User: The target is the CobW C-terminal domain of MT0115, an uncharacterized protein from Mycobacterium tuberculosis, and the binder is a nanobody.

Target sequence: VAIVEFSARRPFHPQRLHAAVDLLLDGVVRTRGRLWLANRPDQVMWLESAGGGLRVASAGKWLAAMAASEVAYVDLERRLFADLMWVYPFGDRHTAMTVLVCGADPTDIVNALNAAL

Starting nanobody: QVQLQESGGGLVQPGGSLRLSCAASGFTVGSYYMSWVRQAPGEGREWVSSITPGDGNTYYADSVKGRFTIARDNVKNTLYLLMDSLKSDDTAVYYCARLDVLEETISWGQGTQVTVSS

What is the site like?

Reply: It combines a hydrophobic helical patch (target Leu80, Phe81, Leu84 and Met85) with strands bearing Arg32, Arg34 and Ala96 and loops bearing Arg9, Val87 and His94. The nanobody's CDR3 spans helix and strands, while framework residues cover target Leu80 and Leu84. Numbering is sequential along each chain, not an antibody scheme. All structures and binding effects here are computed, not measured.

User: What does a mutant with D55E in CDR2 and E104Y in CDR3 do?

Reply: It ranks slightly better and becomes the working design. Binder Glu104 forms a salt bridge with target Arg34, whereas Tyr104 lies against both Arg34 and Phe81, a pairing that plausibly suits an aromatic ring. Binder position 55 makes no lasting contact either way, though this mutant cannot separate the mutations.

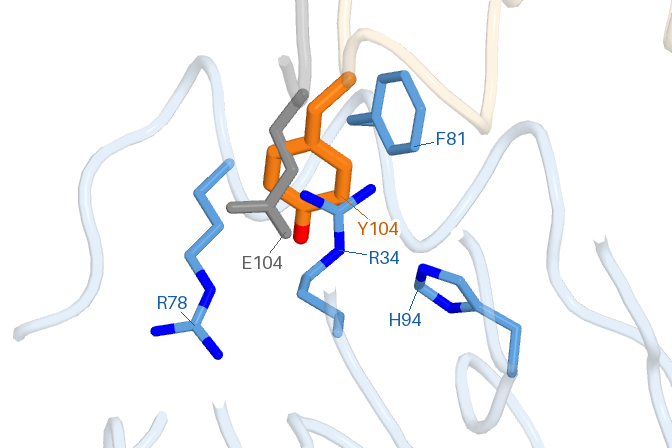
E104Y is shown with the old side chain gray, the new one orange, and target Arg34, Arg78, Phe81 and His94 blue. These views use one predicted model apiece and draw its polar contacts as dashes; some don't hold up in repeat predictions, and the text doesn't count them.

User: And L102I, in CDR3?

Reply: Predicted binding is unchanged, so leucine stays. Isoleucine keeps the contact with target Ala96, adds Met97 and recovers a backbone hydrogen bond to Arg34 seen in the starting design, while binder Val101 loses touch with target His94.

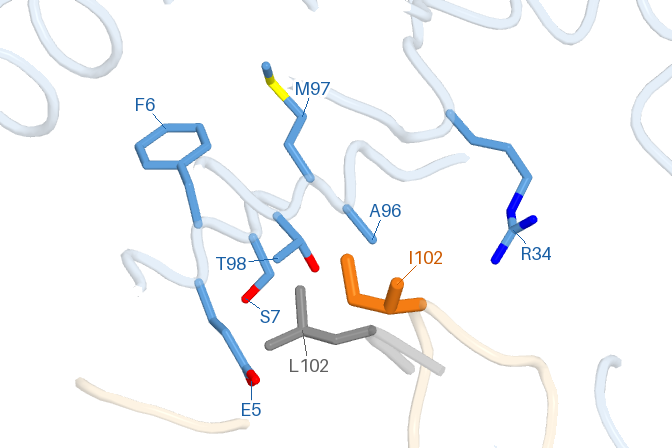
L102I is shown with target Arg34, Ala96 and Met97.

User: What about S35W in CDR1 with L102Q?

Reply: The pair is computed to be strongly unfavorable, and no reliable complex emerges. Binder Ser35 only grazes target Leu84 and may lack room for tryptophan, while glutamine would bring a polar group beside target Ala96. Either could be responsible.

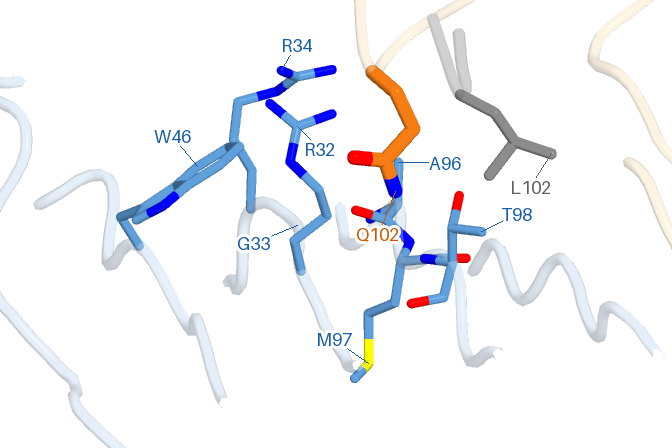
L102Q is shown with target Arg32, Trp46 and Ala96.

User: How does L102V fare?

Reply: It ranks about the same and is not kept. Valine still touches target Ala96 and makes the backbone hydrogen bond to Arg34, while binder Val101 again loses target His94. Position 102 appears to tolerate several aliphatic shapes.

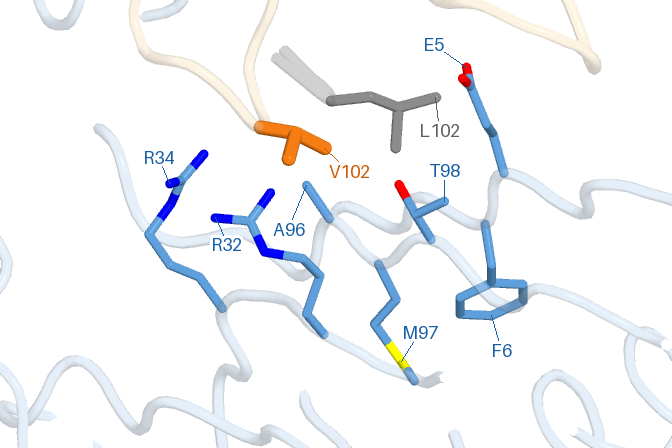
L102V is shown with target Arg34 and Ala96.

User: And S50E in CDR2 with L99V in CDR3?

Reply: Predicted binding is sharply reduced, and the nanobody cannot be placed with confidence. In the working design, Ser50 hydrogen-bonds to the backbone of target Leu84, and binder Leu99 nestles against target Phe81, Leu84 and Met85. A charge beside this greasy patch, a shorter side chain within it, or both may spoil the fit.

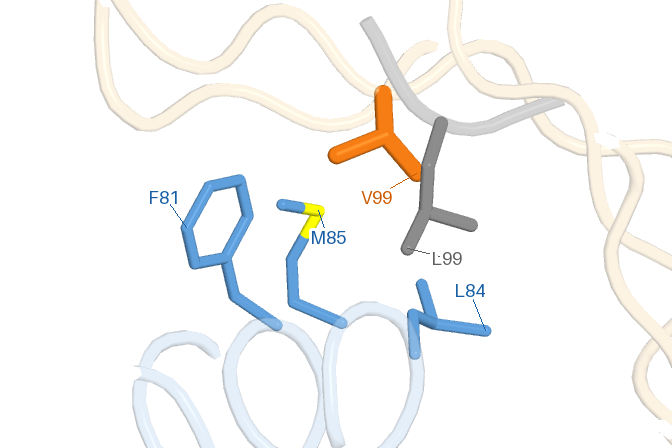
L99V is shown with target Phe81, Leu84 and Met85.

User: What happens with V101S in CDR3?

Reply: It is predicted to strengthen binding greatly and joins the working design. Valine rests against target His94 and Ala96. Serine gives up Ala96 but hydrogen-bonds to His94, keeping the backbone bond to Arg34. Binder Tyr104 also gains a hydrogen bond to target Arg78. A small hydroxyl group probably suits the polar histidine better than a hydrocarbon does.

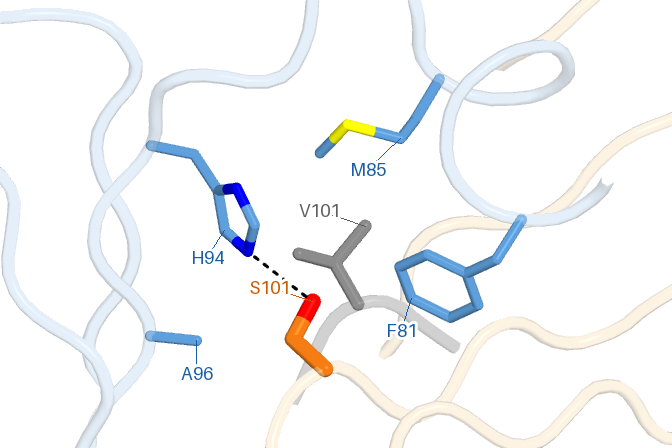
V101S is shown with target Phe81, His94 and Ala96.

User: What does the reversal Y104E do?

Reply: It is expected to hurt slightly, so tyrosine stays. Glutamate forms salt bridges with target Arg34 and Arg78 but loses Phe81. This suggests that a ring reaching both the arginines and the phenylalanine is worth a little more than charge pairing.

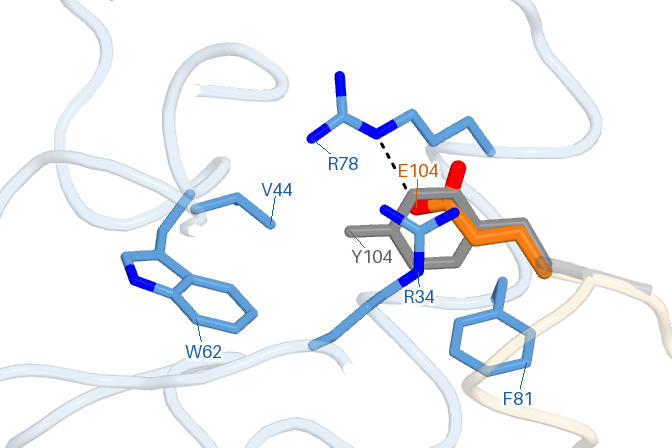
Y104E is shown with target Arg34, Arg78 and Phe81.

User: And D100W with Y104Q, both in CDR3?

Reply: This mutant ranks far worse. Binder Asp100 only brushes target Phe81, whereas tryptophan lies against Ala96 and Met97 on the target's strand. Binder Gln104 loses tyrosine's contact with target Phe81 and its hydrogen bond to Arg78, and binder Leu102 loses its backbone bond to target Arg34. The added bulk may shift the loop, but neither mutation is isolated.

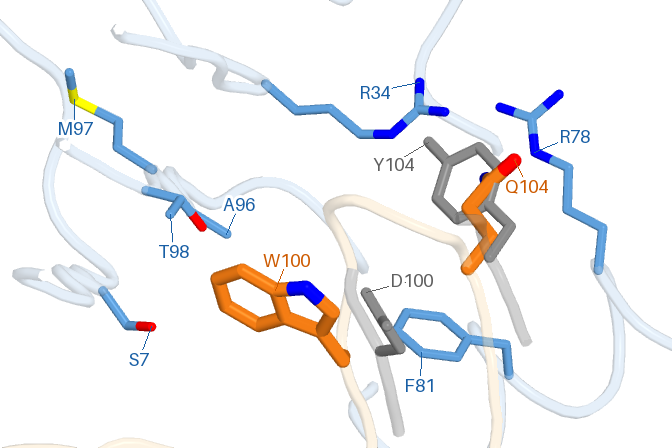
Y104Q and D100W are shown with target Arg34, Arg78, Phe81, Ala96 and Met97.

User: How does L102I behave now that the binder carries Ser101?

Reply: It is again computed to be neutral, and leucine remains. Both side chains touch target Trp46 and Ala96, with isoleucine trading Arg32 for Met97 and Thr98, apparently an even exchange.

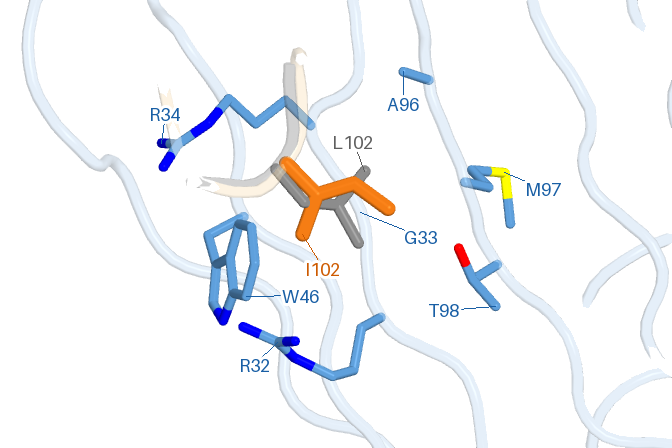
L102I is shown with target Arg32, Trp46, Ala96, Met97 and Thr98.

User: What about P53S in CDR2 with T105S in CDR3?

Reply: Predicted binding is essentially unchanged, and neither is adopted. Binder Pro53 leans on target Ser7, and serine hydrogen-bonds to it instead, perhaps gaining little over bonding to water. Binder position 105 only skims target Glu77 and Phe81 in either form.

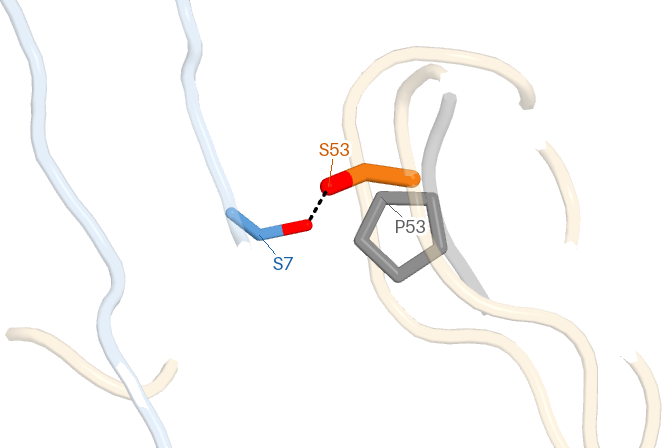
P53S is shown with target Ser7.

User: And Y33L in CDR1 with L102M?

Reply: Together they are predicted to weaken binding greatly. Binder Leu33 still meets target Met85 but lacks tyrosine's hydrogen bond to Arg9, while binder Met102 leaves target Trp46 and reaches Gly33 and Met97. Binder Ser50 and Ser101 also lose their hydrogen bonds to target Leu84 and His94, respectively, so the cost may arise beyond the mutated positions.

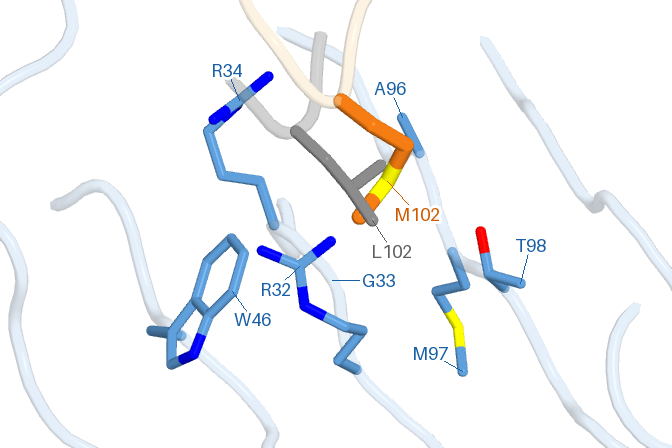
L102M is shown with target Gly33, Trp46, Ala96 and Met97.

User: What does P53H do?

Reply: It ranks level with the working design, which keeps proline. Histidine adds a hydrogen bond to target Ser7, but binder Leu99 loses target Met85, and binder Ile106 exchanges target Leu84 for Glu77. As with serine, bonding to Ser7 brings no evident net gain.

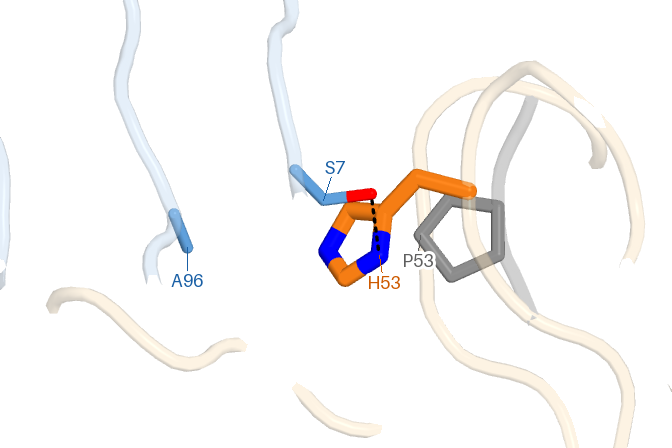
P53H is shown with target Ser7 and Ala96.

User: How about L99V with I106Y, both in CDR3?

Reply: They are expected to hurt badly, leaving no dependable model of the complex. Binder Leu99 and Ile106 together cover target Leu80, Phe81, Leu84 and Met85. Shrinking one while enlarging the other plausibly upsets the fit against this helix.

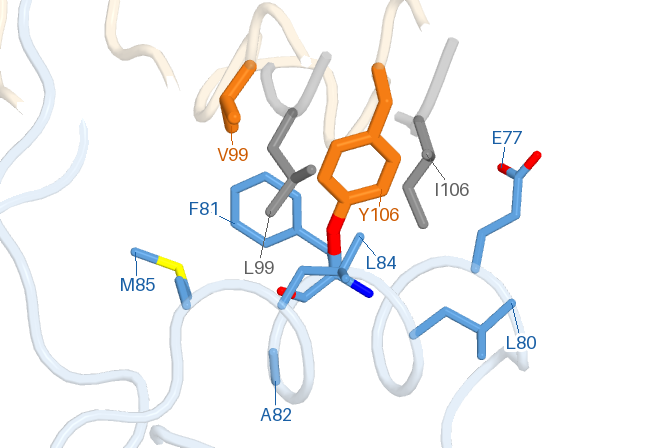
I106Y and L99V are shown with target Leu80, Phe81, Leu84 and Met85.

User: And L99I with S101E?

Reply: This mutant is computed to be highly unfavorable, and its placement is uncertain. Isoleucine branches closer to the backbone than leucine and may fit the target helix poorly. Glutamate may be too long for serine's spot beside target His94. Their effects cannot be told apart.

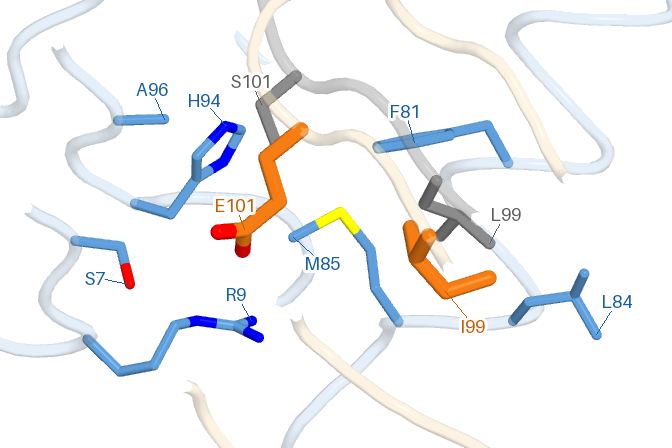
S101E and L99I are shown with target Phe81, Leu84, Met85 and His94.

User: What about T105S alone?

Reply: Predicted binding holds steady, so threonine stays. Either residue hardly reaches target Glu77 and Phe81. New hydrogen bonds from binder Ser31 and Tyr32 to target Ser7 and Glu5 bring no apparent advantage.

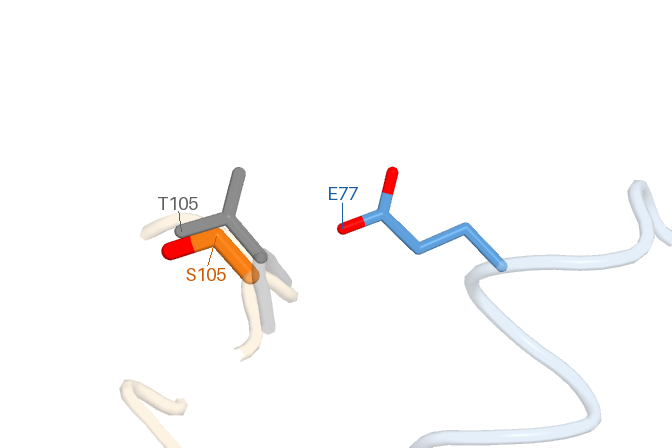
T105S is shown with target Glu77.

User: And Y33M in CDR1 with Y59L in CDR2?

Reply: Predicted binding is improved, and both enter the working design. Binder Met33 and Leu59 touch target Met85 and Val87, respectively, as the tyrosines do. The hydrogen bond to target Arg9 disappears, as does the one from binder Ser50 to target Leu84, so the contacts do not explain the gain. The Y33L and L102M mutant loses those same bonds, suggesting that its setback has another source.

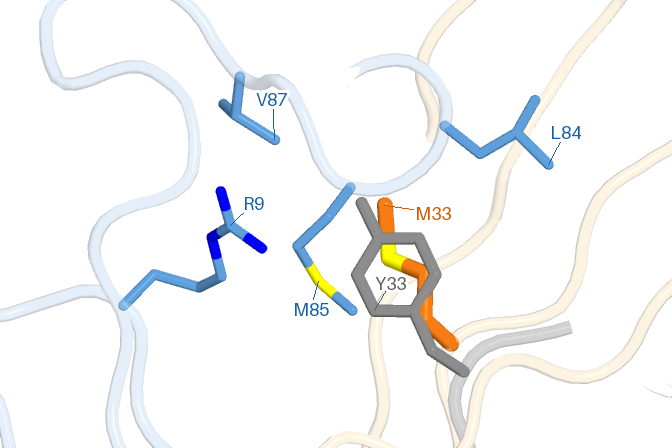
Y33M is shown with target Arg9, Leu84, Met85 and Val87.

User: What do S101M and Y104I do?

Reply: They rank worse and are not kept. Binder Met101 reaches target Phe81 and Met85, but bonds to His94 through its backbone in place of serine's side chain. Binder Ile104 retains target Arg34 and Phe81 but loses Arg78, and packing against target Glu5 and Ser7 falls away. The extra hydrophobic contact seems not to repay these losses.

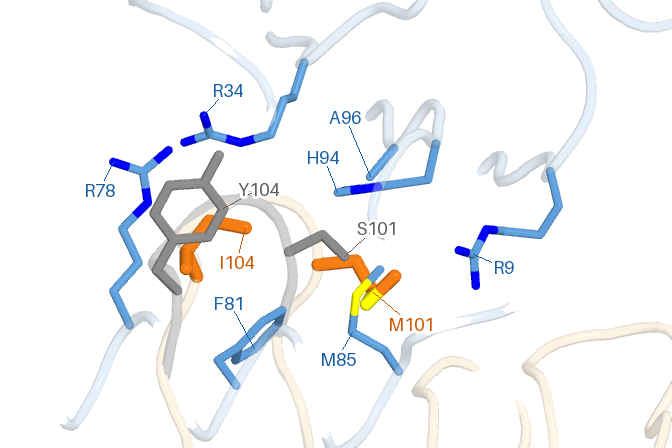
S101M and Y104I are shown with target Arg34, Arg78, Phe81, Met85 and His94.

User: Which design is best overall?

Reply: The working design with Y33M, D55E, Y59L, V101S and E104Y ranks far better than the start and has a confidently predicted interface.

Final nanobody: QVQLQESGGGLVQPGGSLRLSCAASGFTVGSYMMSWVRQAPGEGREWVSSITPGEGNTLYADSVKGRFTIARDNVKNTLYLLMDSLKSDDTAVYYCARLDSLEYTISWGQGTQVTVSS

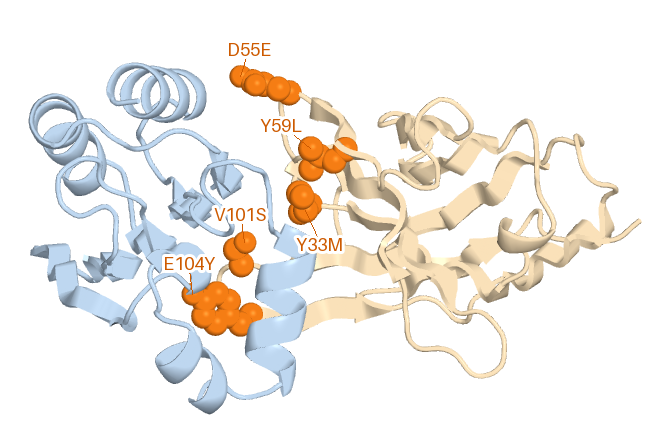
The final complex shows the target pale blue, the binder pale orange and the changed side chains as orange spheres.

User: What does this target want from a binder?

Reply: The predictions favor hydrophobic cover for the target helix, supplied by binder Leu99 and Ile106 with Trp47 and Met33. Toward the target's strands and loops, they favor a small hydrogen-bonding serine at binder position 101 beside target His94, the clearest single gain, and mildly prefer tyrosine at 104 against target Arg34, Arg78 and Phe81. Binder position 102 accepts leucine, isoleucine or valine, and Met33 and Leu59 are favored as a pair. Binder Glu103 keeps a salt bridge to target Arg32, though no mutant tests it, while the substitutions at binder positions 53 and 105 matter little.

The predictions argue against replacing binder Leu99, adding bulk at 35, 100 or 106, putting a charge at 50, placing long side chains at 101, or using glutamine or methionine at 102. Each caution comes from paired mutations, so the individual costs remain uncertain.